The binder covers a surface where helices meet a loop carrying a tyrosine between two prolines, with charged side chains nearby. The target is a ribosomal protein eL8/eL30/eS12/Gadd45 domain-containing protein, and the binder is an antibody Fv.

Target sequence: MLSEEIQSAVKGKNAVIGYKESVKFIKLSSPKLIVVANNIQQEKREEIEQNAKLSKSGFEIFEGTSRELGTFCGVPYPVSVLVVKG

Starting design: VH: QVQLQQSGPRLVRPSQTLSLTCAISGDSVTSDYVAWSWIRQSPSRGLEWLGRTMYLESWYNDYAVSVKSRITVNPDTSRNQFTLQLNSVTPEDTALYYCARVQLISGPGEAIFDYWGQGTLVTVSS VL: QSALTQPASVSGSPGQSITISCTGTSSNVRLIKYVSWYQQHPDKAPKVLLYEVSKRPSGVSSRFSGSKSGNTASLTISGLQAEDQADYHCSSALSSTTVVFGGGTKLTVL

Folding the sequences together gives this model.
Amino acid sequence: MLSEEIQSAVKGKNAVIGYKESVKFIKLSSPKLIVVANNIQQEKREEIEQNAKLSKSGFEIFEGTSRELGTFCGVPYPVSVLVVKG
Amino acid sequence: QVQLQQSGPRLVRPSQTLSLTCAISGDSVTSDYVAWSWIRQSPSRGLEWLGRTMYLESWYNDYAVSVKSRITVNPDTSRNQFTLQLNSVTPEDTALYYCARVQLISGPGEAIFDYWGQGTLVTVSS
Amino acid sequence: QSALTQPASVSGSPGQSITISCTGTSSNVRLIKYVSWYQQHPDKAPKVLLYEVSKRPSGVSSRFSGSKSGNTASLTISGLQAEDQADYHCSSALSSTTVVFGGGTKLTVL
């Protein structure tokens, strides 16, 4: 389950949370899974999806907005992208 | 050092709009993982968070349910400030109003109000 | 009514330890996971004392400590001093978009 994998990664400090931090990690490493909120800007989604293909990372869309994903991750700000390191 | 300087009228009549300004020095209204909030305080209600503005990829504005239909918080990047507008005020809106910077640290899941303005006592009265 | 409940007042004598509670609702476990505490002297803005339940910013006395158990966060002030007489507020994020303060506790030093 995607939600269980996200929660496990956050609890285990195995997640990179936030657009800026996630894009940096993706460019420097090969993450296990990249997750985007369902309201991410189209151009940003396409860039992230292409990077996921190049790094052979999983790519999933969270069934919720960036505000909902932020709440799900337990942070006090919206989250448009997060990464499960692996 | 970050400083928040408040300005605005202290007397507002019922049904009018309360407007306050918070000028920022030592930081930017567009700083990453920082929010700019308004909080008010009254003897009967204690501290009451009203809302915030923040910049993360785009502007997000978020408001307390109790005032959501009447409140606007606006950033002004050219003056490095943010404002509160509270419409249709009543005597129940009489309070000491604070602006505050909020650190939104990735990971811990907590909002930390680390710098506060000096406070503005706003009275809503005929 | 706030989603965070504090006692309206507490009192103690100089040198004693006192504890101020901040209790969330059982339906929102996020409320107590990360709690911050603020001290407010008369006619002054609040000042952060603790964040992440128990962490102290630089310059805050080690006499202030924090903990949580179940659905309650606690602020403990040891070696109570006259200047500790103030209002104390707990705070937490309800969600990624909203923040709440407790109702506040007036501490009287006897």

Binder residues are marked HC (heavy chain) or LC (light chain) and numbered sequentially along each chain, without an antibody numbering scheme. The covered surface includes target Tyr19 to Glu21, the helix around target Arg67 and Thr71, and the loop from target Gly74 to Ser80. All structures and outcomes here come from computation, and none is measured in an experiment. Each round is compared with the incumbent, the leading design at that point.

## Round 1: HC 33 and 110

Threonine in place of HC Tyr33, with glutamine in place of HC Glu110, gives a far poorer predicted binder. The tyrosine hydrogen-bonds to target Glu21 and rests against target Tyr77, whereas the binder's glutamate only grazes target Pro76. The variant cannot be placed reliably on the target. Loss of the ring is the likelier cause, though neither substitution is isolated.

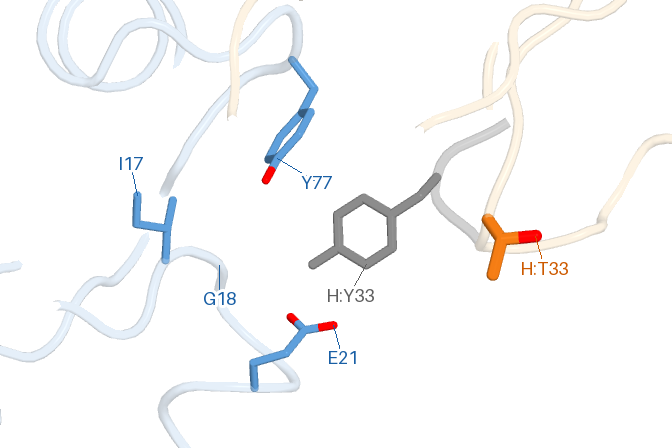
Threonine (orange) in place of HC Tyr33 (gray), overlaid on the incumbent's pose, with target Ile17, Gly18, Glu21 and Tyr77 in blue. The close-ups each come from a single predicted structure, whose polar contacts are dashed; the description keeps to bonds found in a majority of the models.

## Round 2: HC 60

With leucine in place of HC Tyr60, predicted affinity decreases sharply. The tyrosine lies against target Pro78, and the variant has no dependable binding mode. Aromatic faces pair well with proline rings, which may be why a branched hydrophobic side chain is an inadequate replacement.

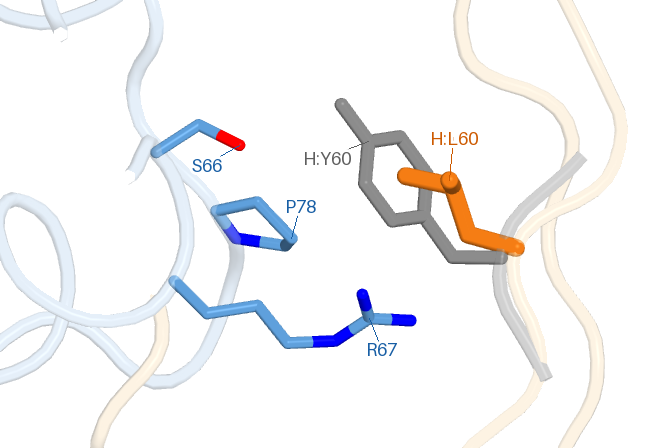
Leucine in place of HC Tyr60, overlaid on the incumbent's pose beside target Ser66, Arg67 and Pro78.

## Round 3: HC 57 and 106

Valine in place of HC Glu57 and proline in place of HC Ser106 together come out far behind in the prediction. The glutamate contacts target Tyr19 and hydrogen-bonds to target Ser80, while the binder's serine hydrogen-bonds to target Tyr77. Neither new side chain can form such bonds, and the variant's placement is uncertain, so either could be responsible.

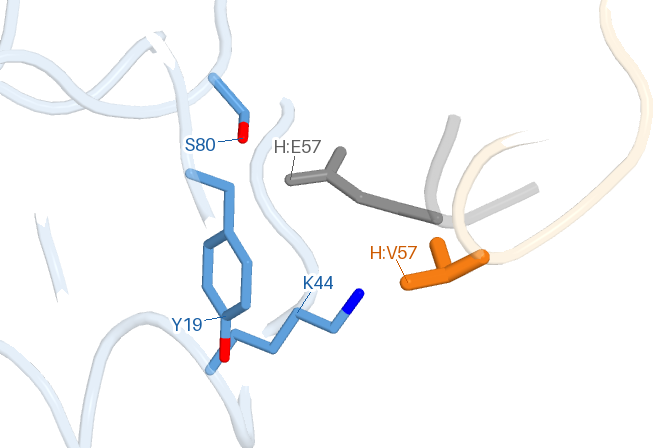
Valine in place of HC Glu57, superimposed on the incumbent near target Tyr19, Lys44 and Ser80.

## Round 4: HC 32 and 109

For glycine in place of HC Asp32 and alanine in place of HC Gly109, the predicted effect is strongly negative. The first removes a salt bridge to target Lys20. The second adds a methyl group where the binder skims target Gly74, Val75 and Pro76. No convincing complex emerges, and lost charge pairing, crowding or both might explain it.

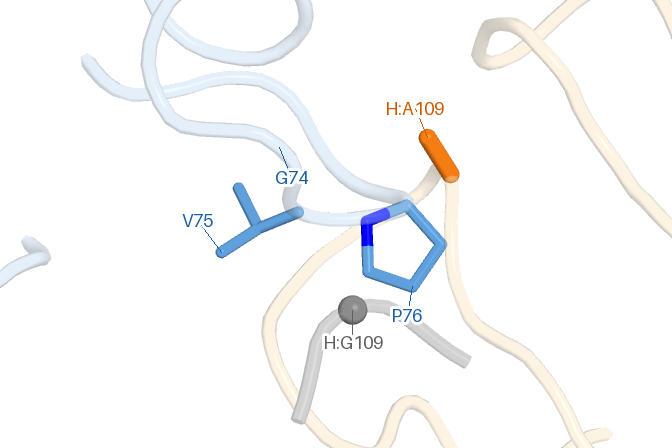
Alanine in place of HC Gly109, superimposed on the incumbent beside target Gly74, Val75 and Pro76.

## Round 5: HC 109

Leucine in place of HC Gly109 makes a much poorer predicted binder. Although the glycine touches the target loop only lightly, this substitution alone leaves the binding orientation unresolved. There may be no room for leucine, or the third HC binding loop may need backbone angles that favor glycine.

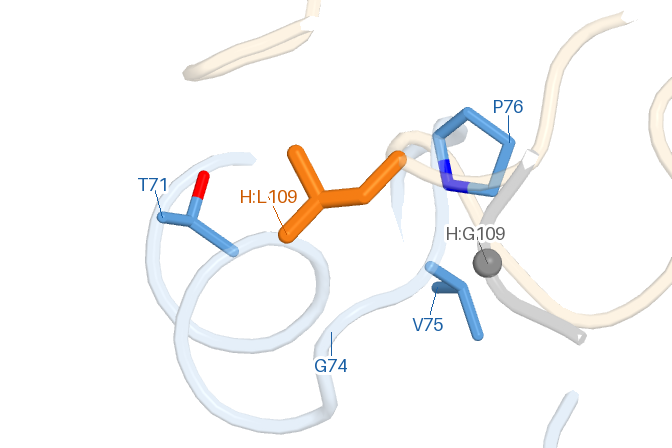
Leucine in place of HC Gly109, set on the incumbent's pose with target Thr71, Gly74, Val75 and Pro76.

## Round 6: HC 33 and 104

With serine in place of HC Tyr33 and valine in place of HC Leu104, predicted affinity decreases steeply. Both original residues meet target Tyr77, with the tyrosine also engaging target Glu21 and the leucine target Pro76. No reliable complex is modelled. The shorter side chains probably leave gaps, and this result, like round 1, suggests a need for HC Tyr33 without proving it.

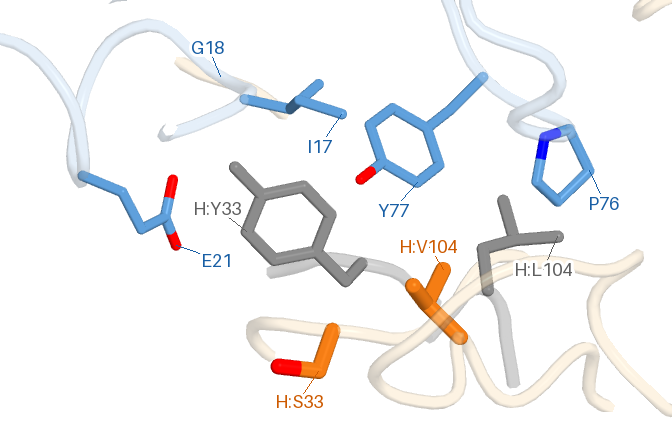
Serine at HC 33 and valine at HC 104, overlaid on the incumbent near target Glu21, Pro76 and Tyr77.

## Round 7: HC 109 and LC 95

Leucine in place of HC Gly109, paired with asparagine in place of LC Ser95, comes out far behind in the prediction. Both original residues brush target Val75 and Pro76, and the variant finds no settled position. The leucine alone has a similar effect in round 5, so little can be inferred about the asparagine. The starting design remains the incumbent.

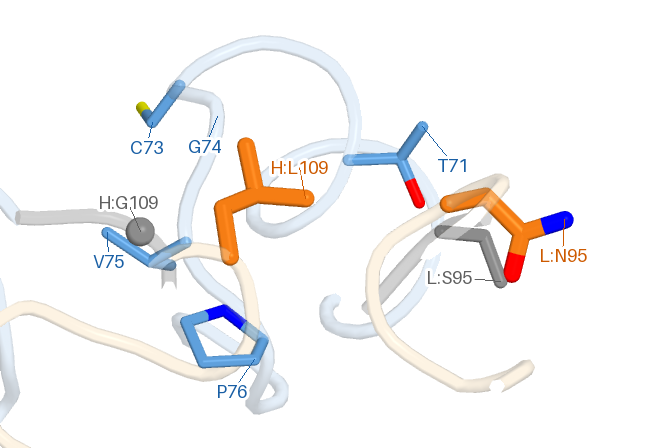
Asparagine at LC 95 and leucine at HC 109, overlaid on the incumbent near target Thr71, Gly74, Val75 and Pro76.

## Round 8: LC 95

Asparagine in place of LC Ser95, on its own, gives a better predicted binder. Serine makes only glancing contact with target Thr71, Val75 and Pro76, whereas asparagine settles against Thr71, plausibly through its longer reach. This points to the leucine as the liability in round 7. The variant becomes the incumbent.

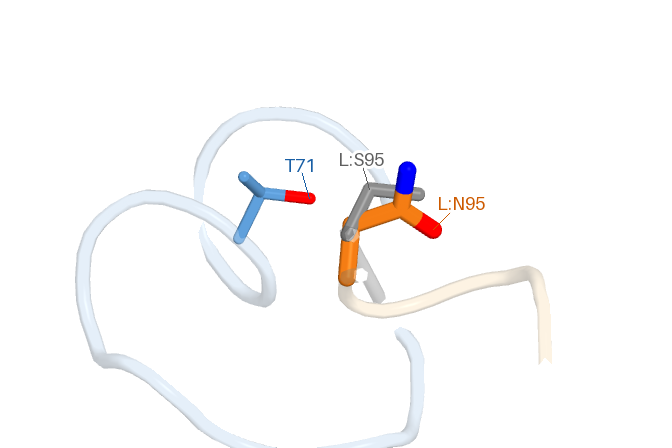
Asparagine in place of LC Ser95, beside target Thr71.

## Round 9: HC 108

With threonine in place of HC Pro108, predicted affinity increases greatly. Neither residue keeps a consistent contact with the target, so contacts do not explain the gain. Releasing proline's backbone constraint might let the loop sit more favorably. The substitution is carried forward alongside LC Asn95.

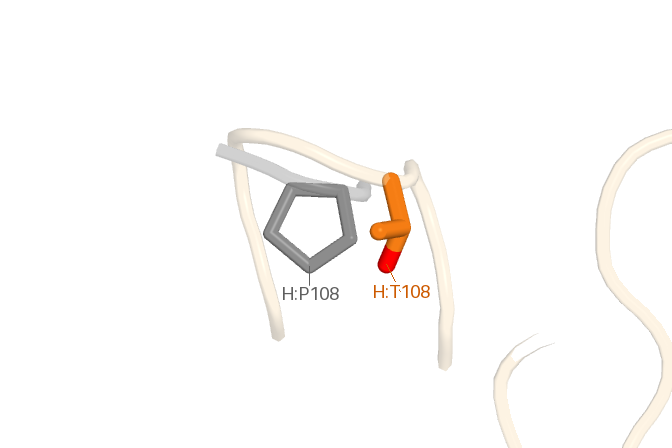
Threonine in place of HC Pro108, with no target residue near enough to draw.

## Round 10: HC 56 and 57

Phenylalanine in place of HC Leu56 and valine in place of HC Glu57 have a large negative predicted effect. In the incumbent, the leucine nestles against target Tyr77 and Pro78, while the glutamate lies along target Tyr19 and Lys44 and bonds to target Ser80. The variant has no trustworthy placement. Valine is shared with round 3 and is therefore suspect, though the bulkier phenylalanine could also interfere.

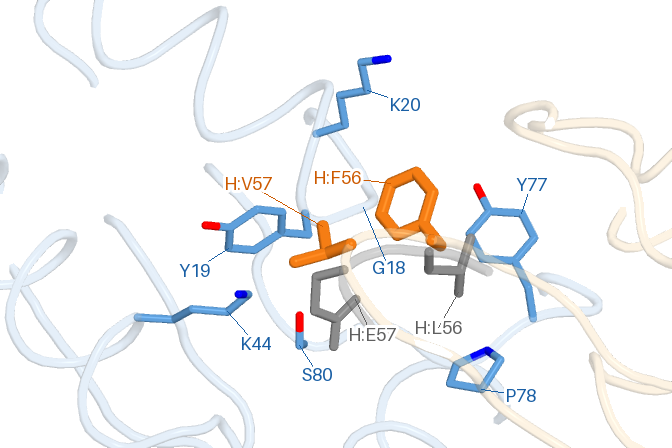
Phenylalanine at HC 56 and valine at HC 57, superimposed on the incumbent near target Tyr19, Lys44, Tyr77, Pro78 and Ser80.

## Round 11: HC 106 and LC 99

Proline in place of HC Ser106, with leucine in place of LC Val99, comes out ahead in the prediction. The serine rests against target Tyr77, and proline only grazes that residue and target Glu21, but the neighboring HC Gly107 gains a backbone hydrogen bond to Tyr77. Leucine just reaches target Pro76, where valine has no lasting contact. Meanwhile, HC Leu56 loses its packing with target Pro78, as does HC Tyr60 with target Ser66.

Proline may shape the loop for the new bond, but the credit cannot be divided. Its acceptance here, albeit in a changed background, adds to the suspicion of valine in round 3. Both substitutions join the incumbent.

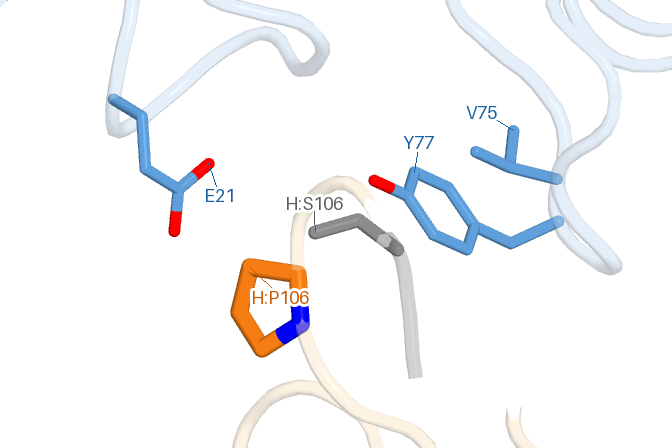
Proline in place of HC Ser106, with target Glu21, Val75 and Tyr77.

## Round 12: HC 57

Lysine in place of HC Glu57 yields a far poorer predicted binder. The glutamate's contacts with target Tyr19, Lys44 and Ser80 give way to an unresolved complex. A positive charge beside target Lys44 is probably repelled, and lysine's side chain cannot accept a hydrogen bond from target Ser80.

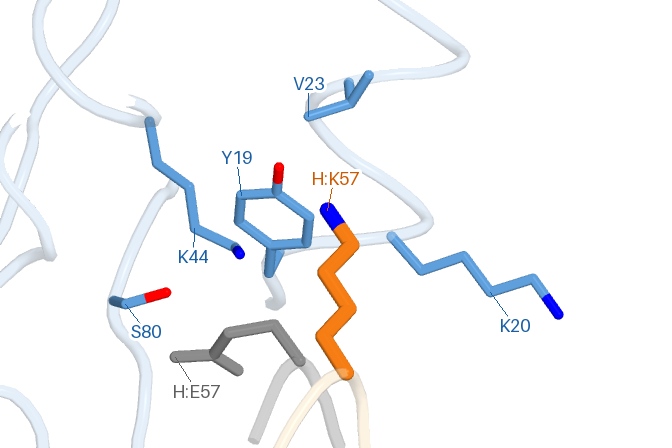
Lysine in place of HC Glu57, set on the incumbent's pose near target Tyr19, Lys20, Lys44 and Ser80.

## Round 13: LC 96

With methionine in place of LC Ser96, predicted affinity decreases sharply. Through its side chain and backbone, the serine hydrogen-bonds to target Thr71 and to the backbones of target Arg67 and Tyr77. Methionine touches all of these and extends to target Pro76 and Pro78, but makes none of the bonds.

Packing is also lost between LC Asn95 and target Thr71, LC Thr97 and target Arg67, and HC Glu57 and target Lys44. Broader nonpolar contact apparently cannot replace a closely fitted polar network.

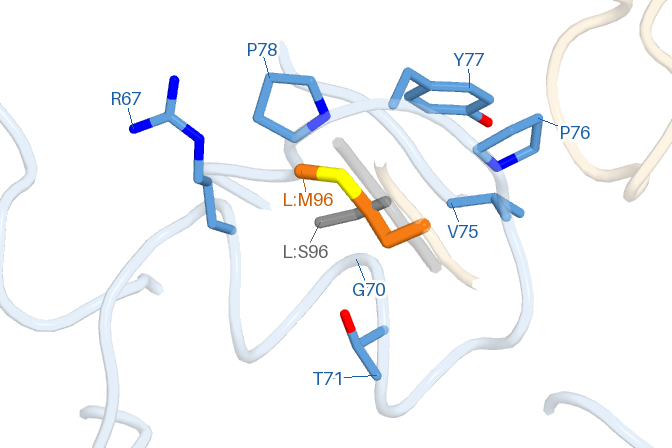
Methionine in place of LC Ser96, among target Arg67, Gly70, Thr71, Pro76, Tyr77 and Pro78.

## Round 14: HC 57

Aspartate in place of HC Glu57 leaves predicted affinity essentially unchanged. It retains the contact with target Tyr19 and the bond to target Ser80, and trades packing with target Lys44 for a backbone hydrogen bond. HC Leu56 regains contact with target Pro78. Set beside the valine and lysine variants, this suggests that the acidic group matters more than its exact reach. The incumbent keeps glutamate.

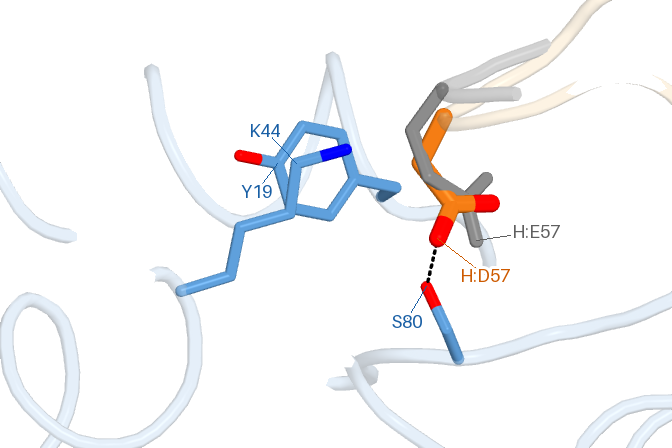
Aspartate in place of HC Glu57, with target Tyr19, Lys44 and Ser80.

## Round 15: HC 61

Glycine in place of HC Asn61 comes out about level in the prediction. Both residues hydrogen-bond to target Arg67 through their own backbone, which likely explains why the side chain is dispensable. The substitution is not carried forward.

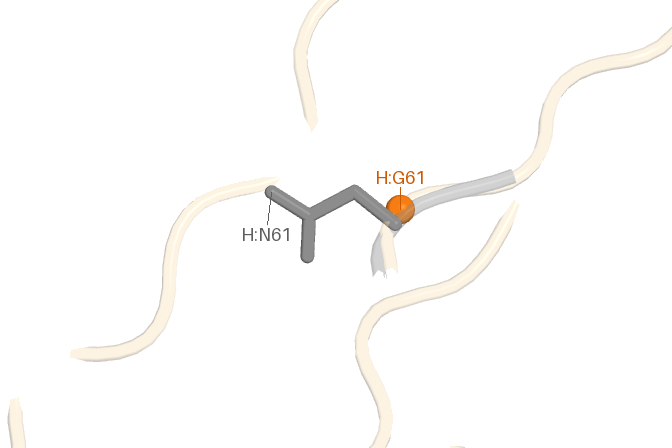
Glycine in place of HC Asn61, with no target residue drawn.

## The resulting design

The best design overall is the round 11 variant, a far better predicted binder than the start, with a confidently modelled interface. It carries HC Pro106, HC Thr108, LC Asn95 and LC Leu99.

Final sequence: VH: QVQLQQSGPRLVRPSQTLSLTCAISGDSVTSDYVAWSWIRQSPSRGLEWLGRTMYLESWYNDYAVSVKSRITVNPDTSRNQFTLQLNSVTPEDTALYYCARVQLIPGTGEAIFDYWGQGTLVTVSS VL: QSALTQPASVSGSPGQSITISCTGTSSNVRLIKYVSWYQQHPDKAPKVLLYEVSKRPSGVSSRFSGSKSGNTASLTISGLQAEDQADYHCSSALNSTTLVFGGGTKLTVL

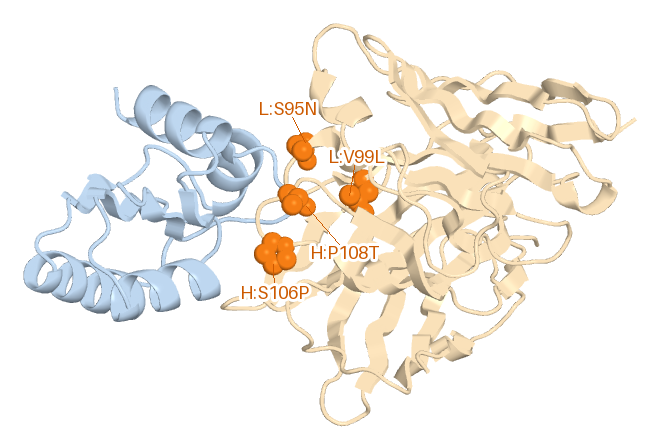
The whole final complex, with the target in pale blue, the binder in pale orange and side chains that differ from the start as orange spheres.

## What this target wants

The predictions favor a binder that surrounds target Pro76, Tyr77 and Pro78 with aromatic and nonpolar side chains. The clearest case is tyrosine at HC 60. Support for HC Tyr33, HC Leu56 and HC Leu104 comes from their contacts and from paired substitutions.

Around that core, they favor a small hydrogen-bonding serine at LC 96, asparagine at LC 95 against target Thr71, and either acidic residue at HC 57 near target Lys44 and Ser80. HC Asp32 and HC Asp62 supply modelled salt bridges to target Lys20 and Arg67, respectively, though neither is tested alone. Loop shape also appears to count, with threonine preferred to proline at HC 108, glycine retained at HC 109, and HC Pro106 favored together with LC Leu99.

The predictions argue against bulk at HC 109 or LC 96, a positive charge and probably valine at HC 57, and removing the aromatic ring at HC 60 or, less certainly, HC 33.